Design review of a minibinder against a nucleotidyltransferase

The target is a nucleotidyltransferase, or possibly one domain of it: MGSRAFGLATDGSDTDRRGVFAAPTPLFWRLDKPPTHVEGPAEEQFSWELERFCVLALRANPNILECLHSPLVEHADATGRALLELRGAFLSRHAHRTFVGYADGQRRKLEADVRRHGAPRGKHAMHLVRLLMSCRDLLRTGELRLDVSAHRERLLAVKHGELPWPEVESWMRRLRAEADDAAARTPLPPEPDTARVEDFLLAVRRASAAAEPPGGPPGGQPARR

The starting binder is: DDDDDDDLIDFIRDRLENMGEDGFDYLFLFFFDYADDDDEEDRALRRLFREFLRRFEREGGRNLRDLFRELIRRVRLILKAFSEKDRRRR

All structures and binding effects here are computed estimates that await testing by experiment.

The first step gives the binder R47H, and the complex is predicted to be about as stable as before. Neither side chain holds a steady contact with the target from this spot in helix 3, which probably explains the indifference. The starting design remains the current lead.

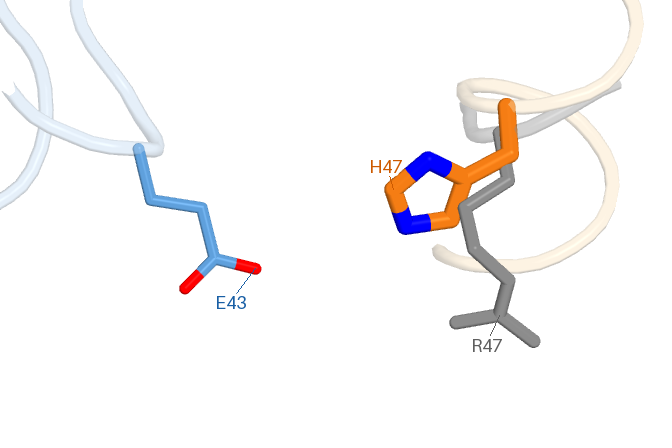
R47H near target E43, with the old side chain in gray, the new one in orange and the target in blue. Only one of the repeated predictions is pictured each time, with dashes for its possible hydrogen bonds; the text counts only contacts that most of the models share.

F11R is expected to impair binding severely. In helix 1, F11 lies against target G105 and R108, whereas the arginine cannot be placed with confidence. Glycine leaves room for a flat ring, and a positive charge beside R108 is probably a poor substitute. F11 stays.

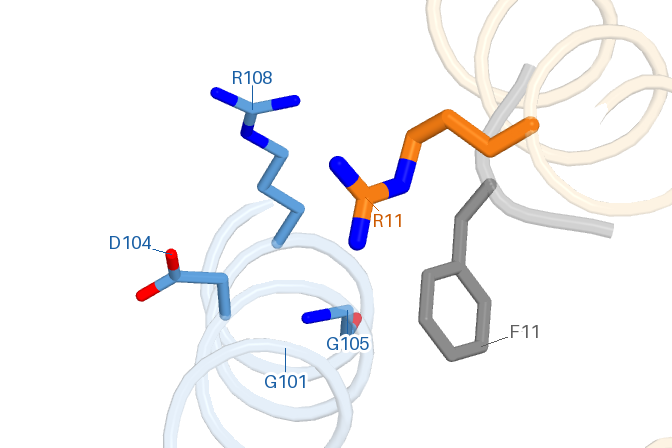
F11R with target G101, D104, G105 and R108.

For Y26Q, in helix 2, predicted binding shows no clear movement. The tyrosine rests on target Y102 and hydrogen-bonds to its backbone. Glutamine loses the packing but still makes a backbone hydrogen bond, and a new salt bridge from binder D36 to target K123 may compensate. The change is not kept.

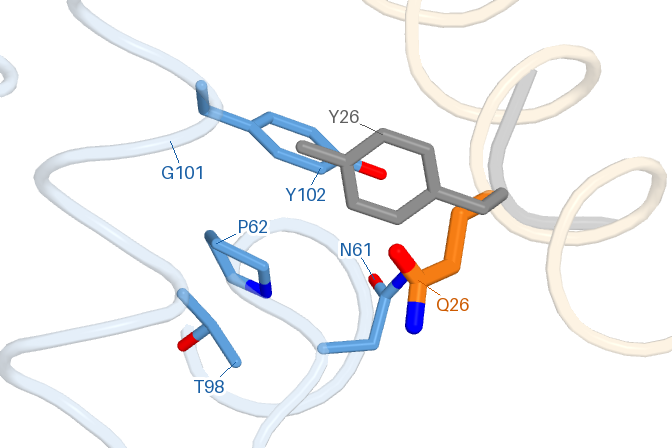
Y26Q with target N61, P62, T98, G101 and Y102.

F28R gives a worse predicted binder. Both side chains reach from helix 2 to target F46, so the contact survives, but arginine probably makes a poorer partner for that ring than another aromatic does. The current lead keeps F28.

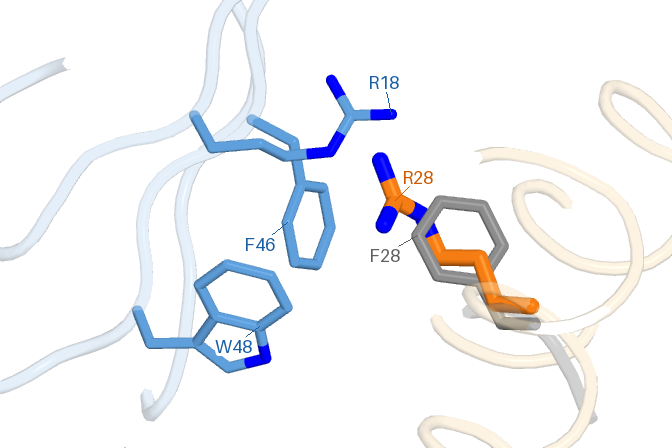
F28R with target R18, F46 and W48.

Under D42Q, the modelled interaction is essentially unaffected. In helix 3, D42 forms salt bridges with target K109 and R121 and a hydrogen bond with H124, while glutamine simply leans on H124. Those charge pairs appear dispensable, perhaps offset by new hydrogen bonds elsewhere, but the change is not adopted.

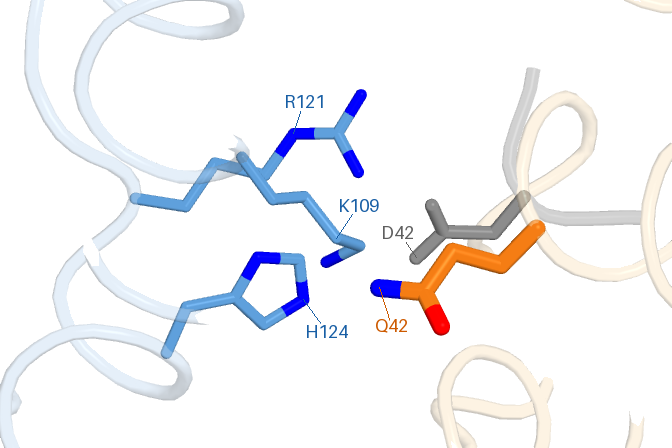
D42Q with target K109, R121 and H124.

The next step modifies helix 2 through F31D, and predicted affinity falls. Packing against target K109 gives way to a salt bridge with target R18, and the binder shifts its pose. The new charge pair apparently cannot repay the lost ring and the rearrangement, so F31 stays.

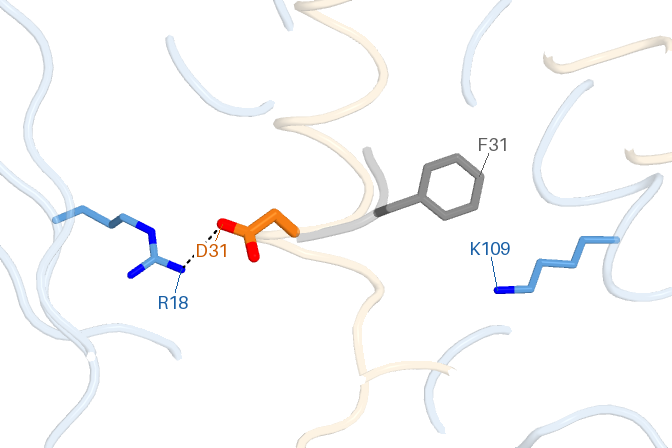
F31D with target R18 and K109.

If the binder acquires F30D, the complex is expected to be less stable. From helix 2, F30 covers target Y102, G105 and Q106, but aspartate touches only Y102. A short, charged side chain seems ill suited to covering this uncharged patch, and the change is dropped.

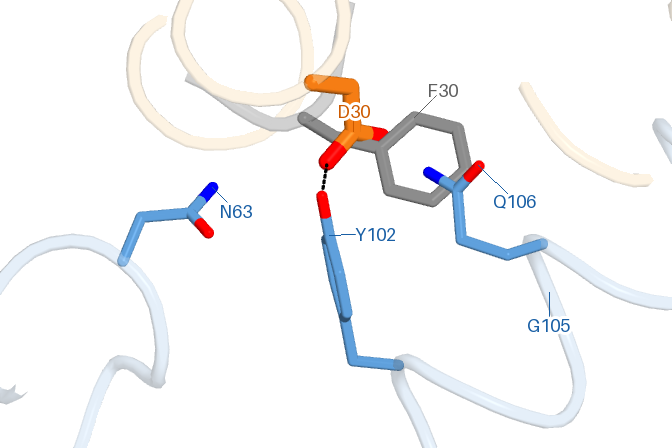
F30D with target N63, Y102, G105 and Q106.

L8Y is predicted to improve binding. Leucine at this helix 1 position meets only target K109, while tyrosine lies against both R108 and K109. The long stems of these basic residues plausibly make a good bed for a ring. Binder E41 also gains a salt bridge to K109, and this design becomes the current lead.

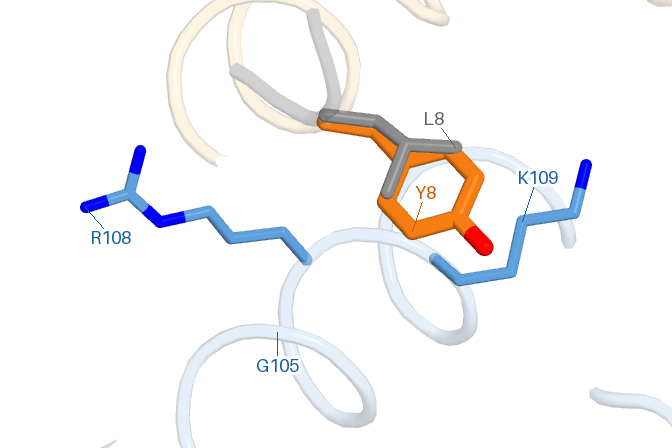
L8Y with target G105, R108 and K109.

F30H yields a much worse binder in the prediction. Histidine hydrogen-bonds to target Q106 and touches K109, but gives up the phenylalanine's packing across Y102, G105 and Q106. Binder Y8 also loses touch with target R108. The smaller, polar ring may seat the binder less well, and F30 is retained.

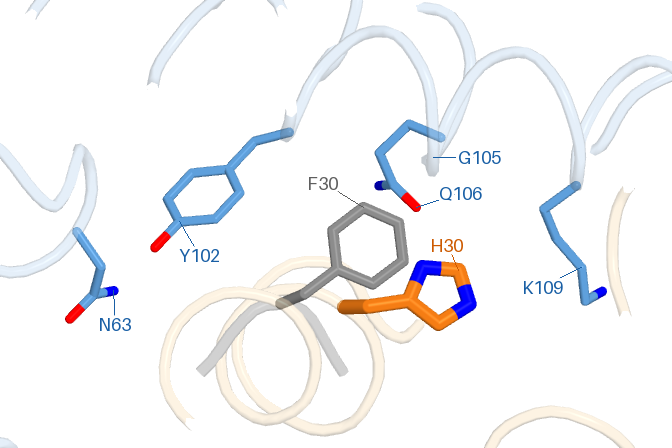
F30H with target N63, Y102, G105, Q106 and K109.

Under Y8E, the modelled interaction is disfavoured. Glutamate stays against target K109 and adds a salt bridge to it, but no longer reaches R108. Covering both residues seems to matter more than matching their charge, so the current lead keeps Y8.

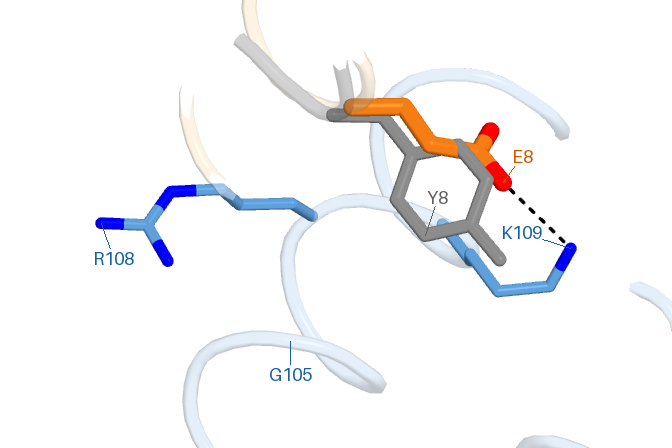
Y8E with target G105, R108 and K109.

With helix 2 modified through Y34F, predicted affinity rises. Tyrosine contacts target Y102 and H127, and phenylalanine adds Q106 and L131. Removing the hydroxyl probably lets the ring settle into a partly nonpolar site. The change joins L8Y in the current lead.

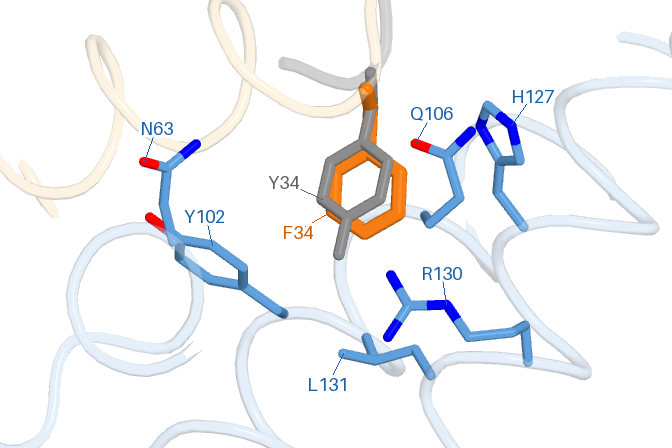
Y34F with target N63, Y102, Q106, H127, R130 and L131.

Should the binder acquire L79F, the complex is predicted to be less stable. In helix 4, leucine only grazes target K109, whereas phenylalanine rests on target R116. Far away, binder L29 loses its contact with target N61, but other contacts form, leaving the decline without a clear explanation. L79 stays.

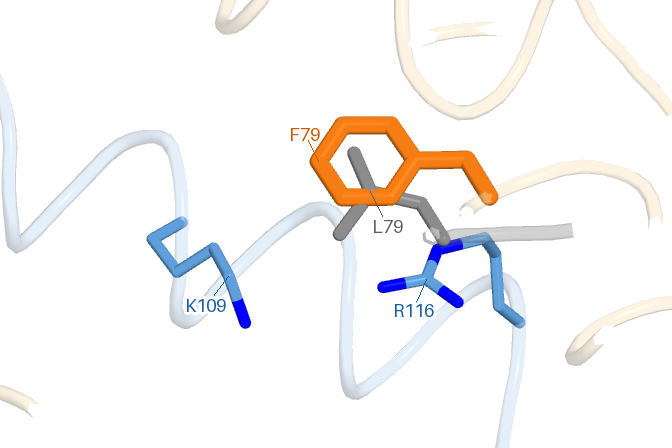
L79F with target K109 and R116.

Y8M is expected to weaken binding sharply and is not kept. Like leucine and glutamate, methionine touches target K109 but misses R108, which again suggests that the tyrosine's breadth matters. Binder D36 also loses its salt bridge to target K123, though the contacts do not fully explain so large a drop.

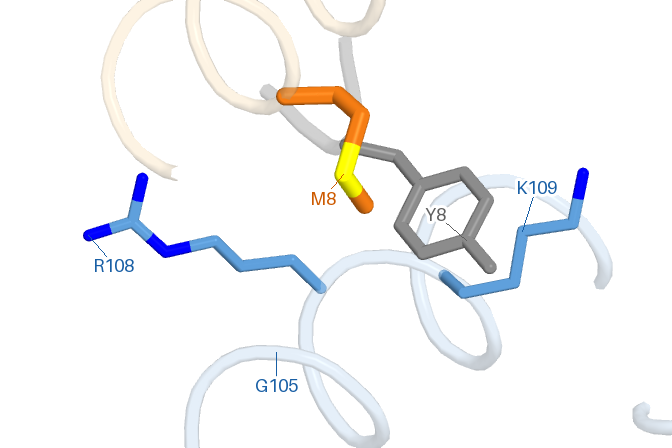
Y8M with target G105, R108 and K109.

For Y8F, predicted binding stays about level. Phenylalanine spans target R108 and K109 just as tyrosine does, which points to the ring, rather than the hydroxyl, as the useful feature. With no clear gain, Y8 remains.

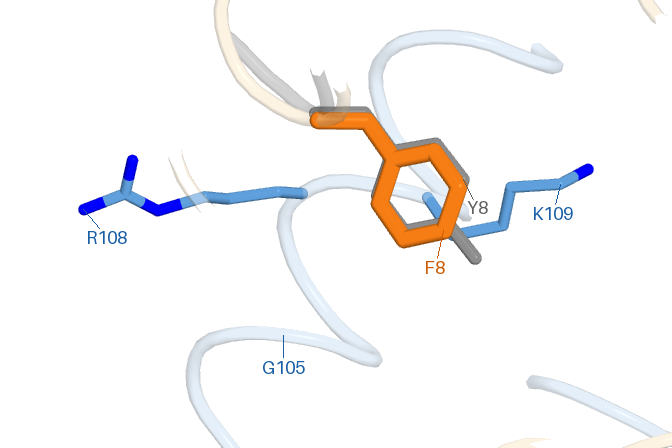
Y8F with target G105, R108 and K109.

D33M makes a better predicted binder. In helix 2, aspartate hydrogen-bonds to target N63 but sits close to the like charge of E66. Methionine gives up that bond and nestles among target P62, N63, E66, Y102 and L131. Relief of repulsion and broader packing may both contribute, and the change enters the current lead.

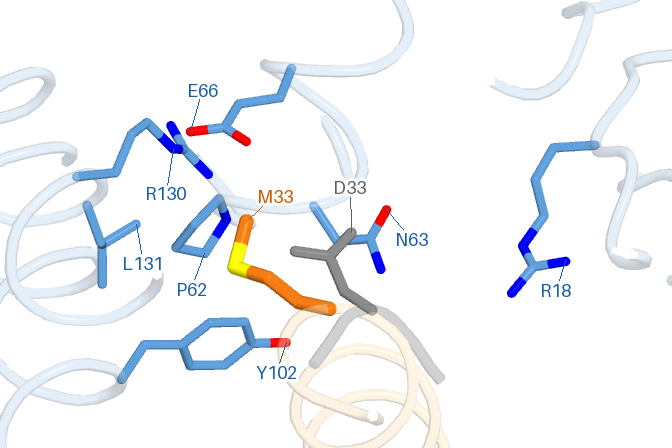
D33M with target R18, P62, N63, E66, Y102, R130 and L131.

Under D5Y, the computed interaction is little affected. Near the start of helix 1, a salt bridge to target R116 is exchanged for packing against target K109 and A112 and a hydrogen bond to D113. The trade appears even, and D5 stays.

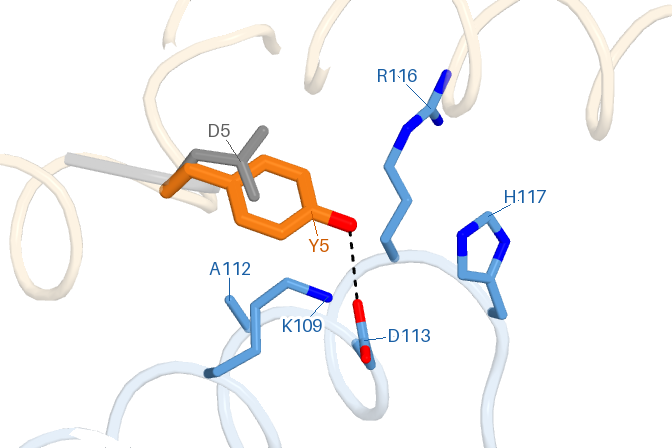
D5Y with target K109, A112, D113, R116 and H117.

F30H is applied again, now alongside D33M/Y34F, and predicted affinity falls steeply. This time histidine keeps the contacts with target Y102 but leaves G105 and Q106 uncovered. As in the earlier attempt, binder D22 loses its salt bridge to target R52. The new neighbours do not rescue the change, and it is dropped.

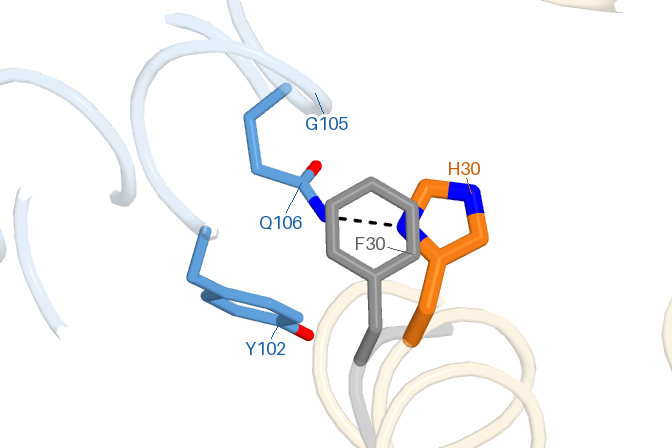
F30H with target Y102, G105 and Q106.

If the binder takes on F11W, the complex is expected to be about as stable as before. Tryptophan covers target G105 and R108, as phenylalanine does, so the larger ring seems to fit without adding anything. F11 is retained.

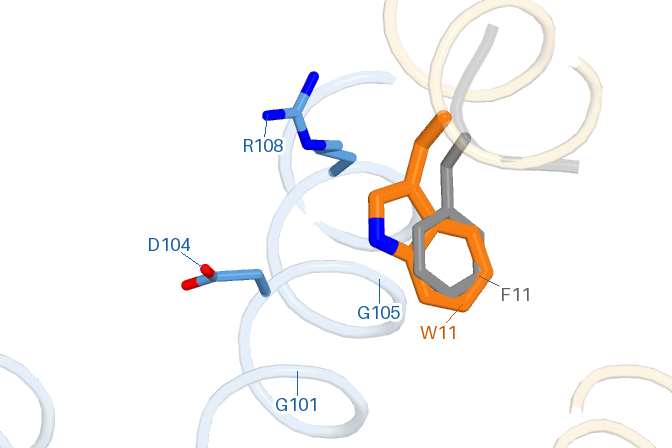
F11W with target G101, D104, G105 and R108.

The best design overall carries L8Y/D33M/Y34F. It is predicted to bind far better than the start, with a confidently modelled interface.

Its sequence is: DDDDDDDYIDFIRDRLENMGEDGFDYLFLFFFMFADDDDEEDRALRRLFREFLRRFEREGGRNLRDLFRELIRRVRLILKAFSEKDRRRR

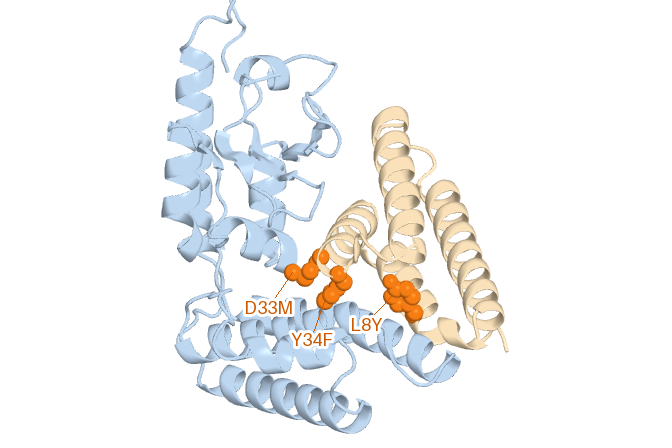
The whole final complex, with the target in pale blue, the binder in pale orange and the L8Y/D33M/Y34F side chains as orange spheres.

For this target, the predictions favor aromatic and nonpolar side chains on binder helices 1 and 2, set against the target's stretch from Y102 to K109. Binder position 8 does best with tyrosine or phenylalanine spanning target R108 and K109, and position 11 with phenylalanine or tryptophan over target G105. Phenylalanine is the best of the residues tried at binder positions 28, 30, 31 and 34, although F31 shows no steady contact in the final complex. At position 33, methionine is preferred to an acid beside target E66.

Salt bridges surround this core, including those from binder D22 and D25 to target R52 and from binder R50 and R54 to target E39, but no step tests these directly. Binder positions 5, 26, 42 and 47 each tolerate the one change tried. The predictions argue against replacing the rings at binder positions 8, 11, 28, 30 and 31 with charged residues, even where a salt bridge results, and against histidine at 30, methionine at 8 and phenylalanine at 79.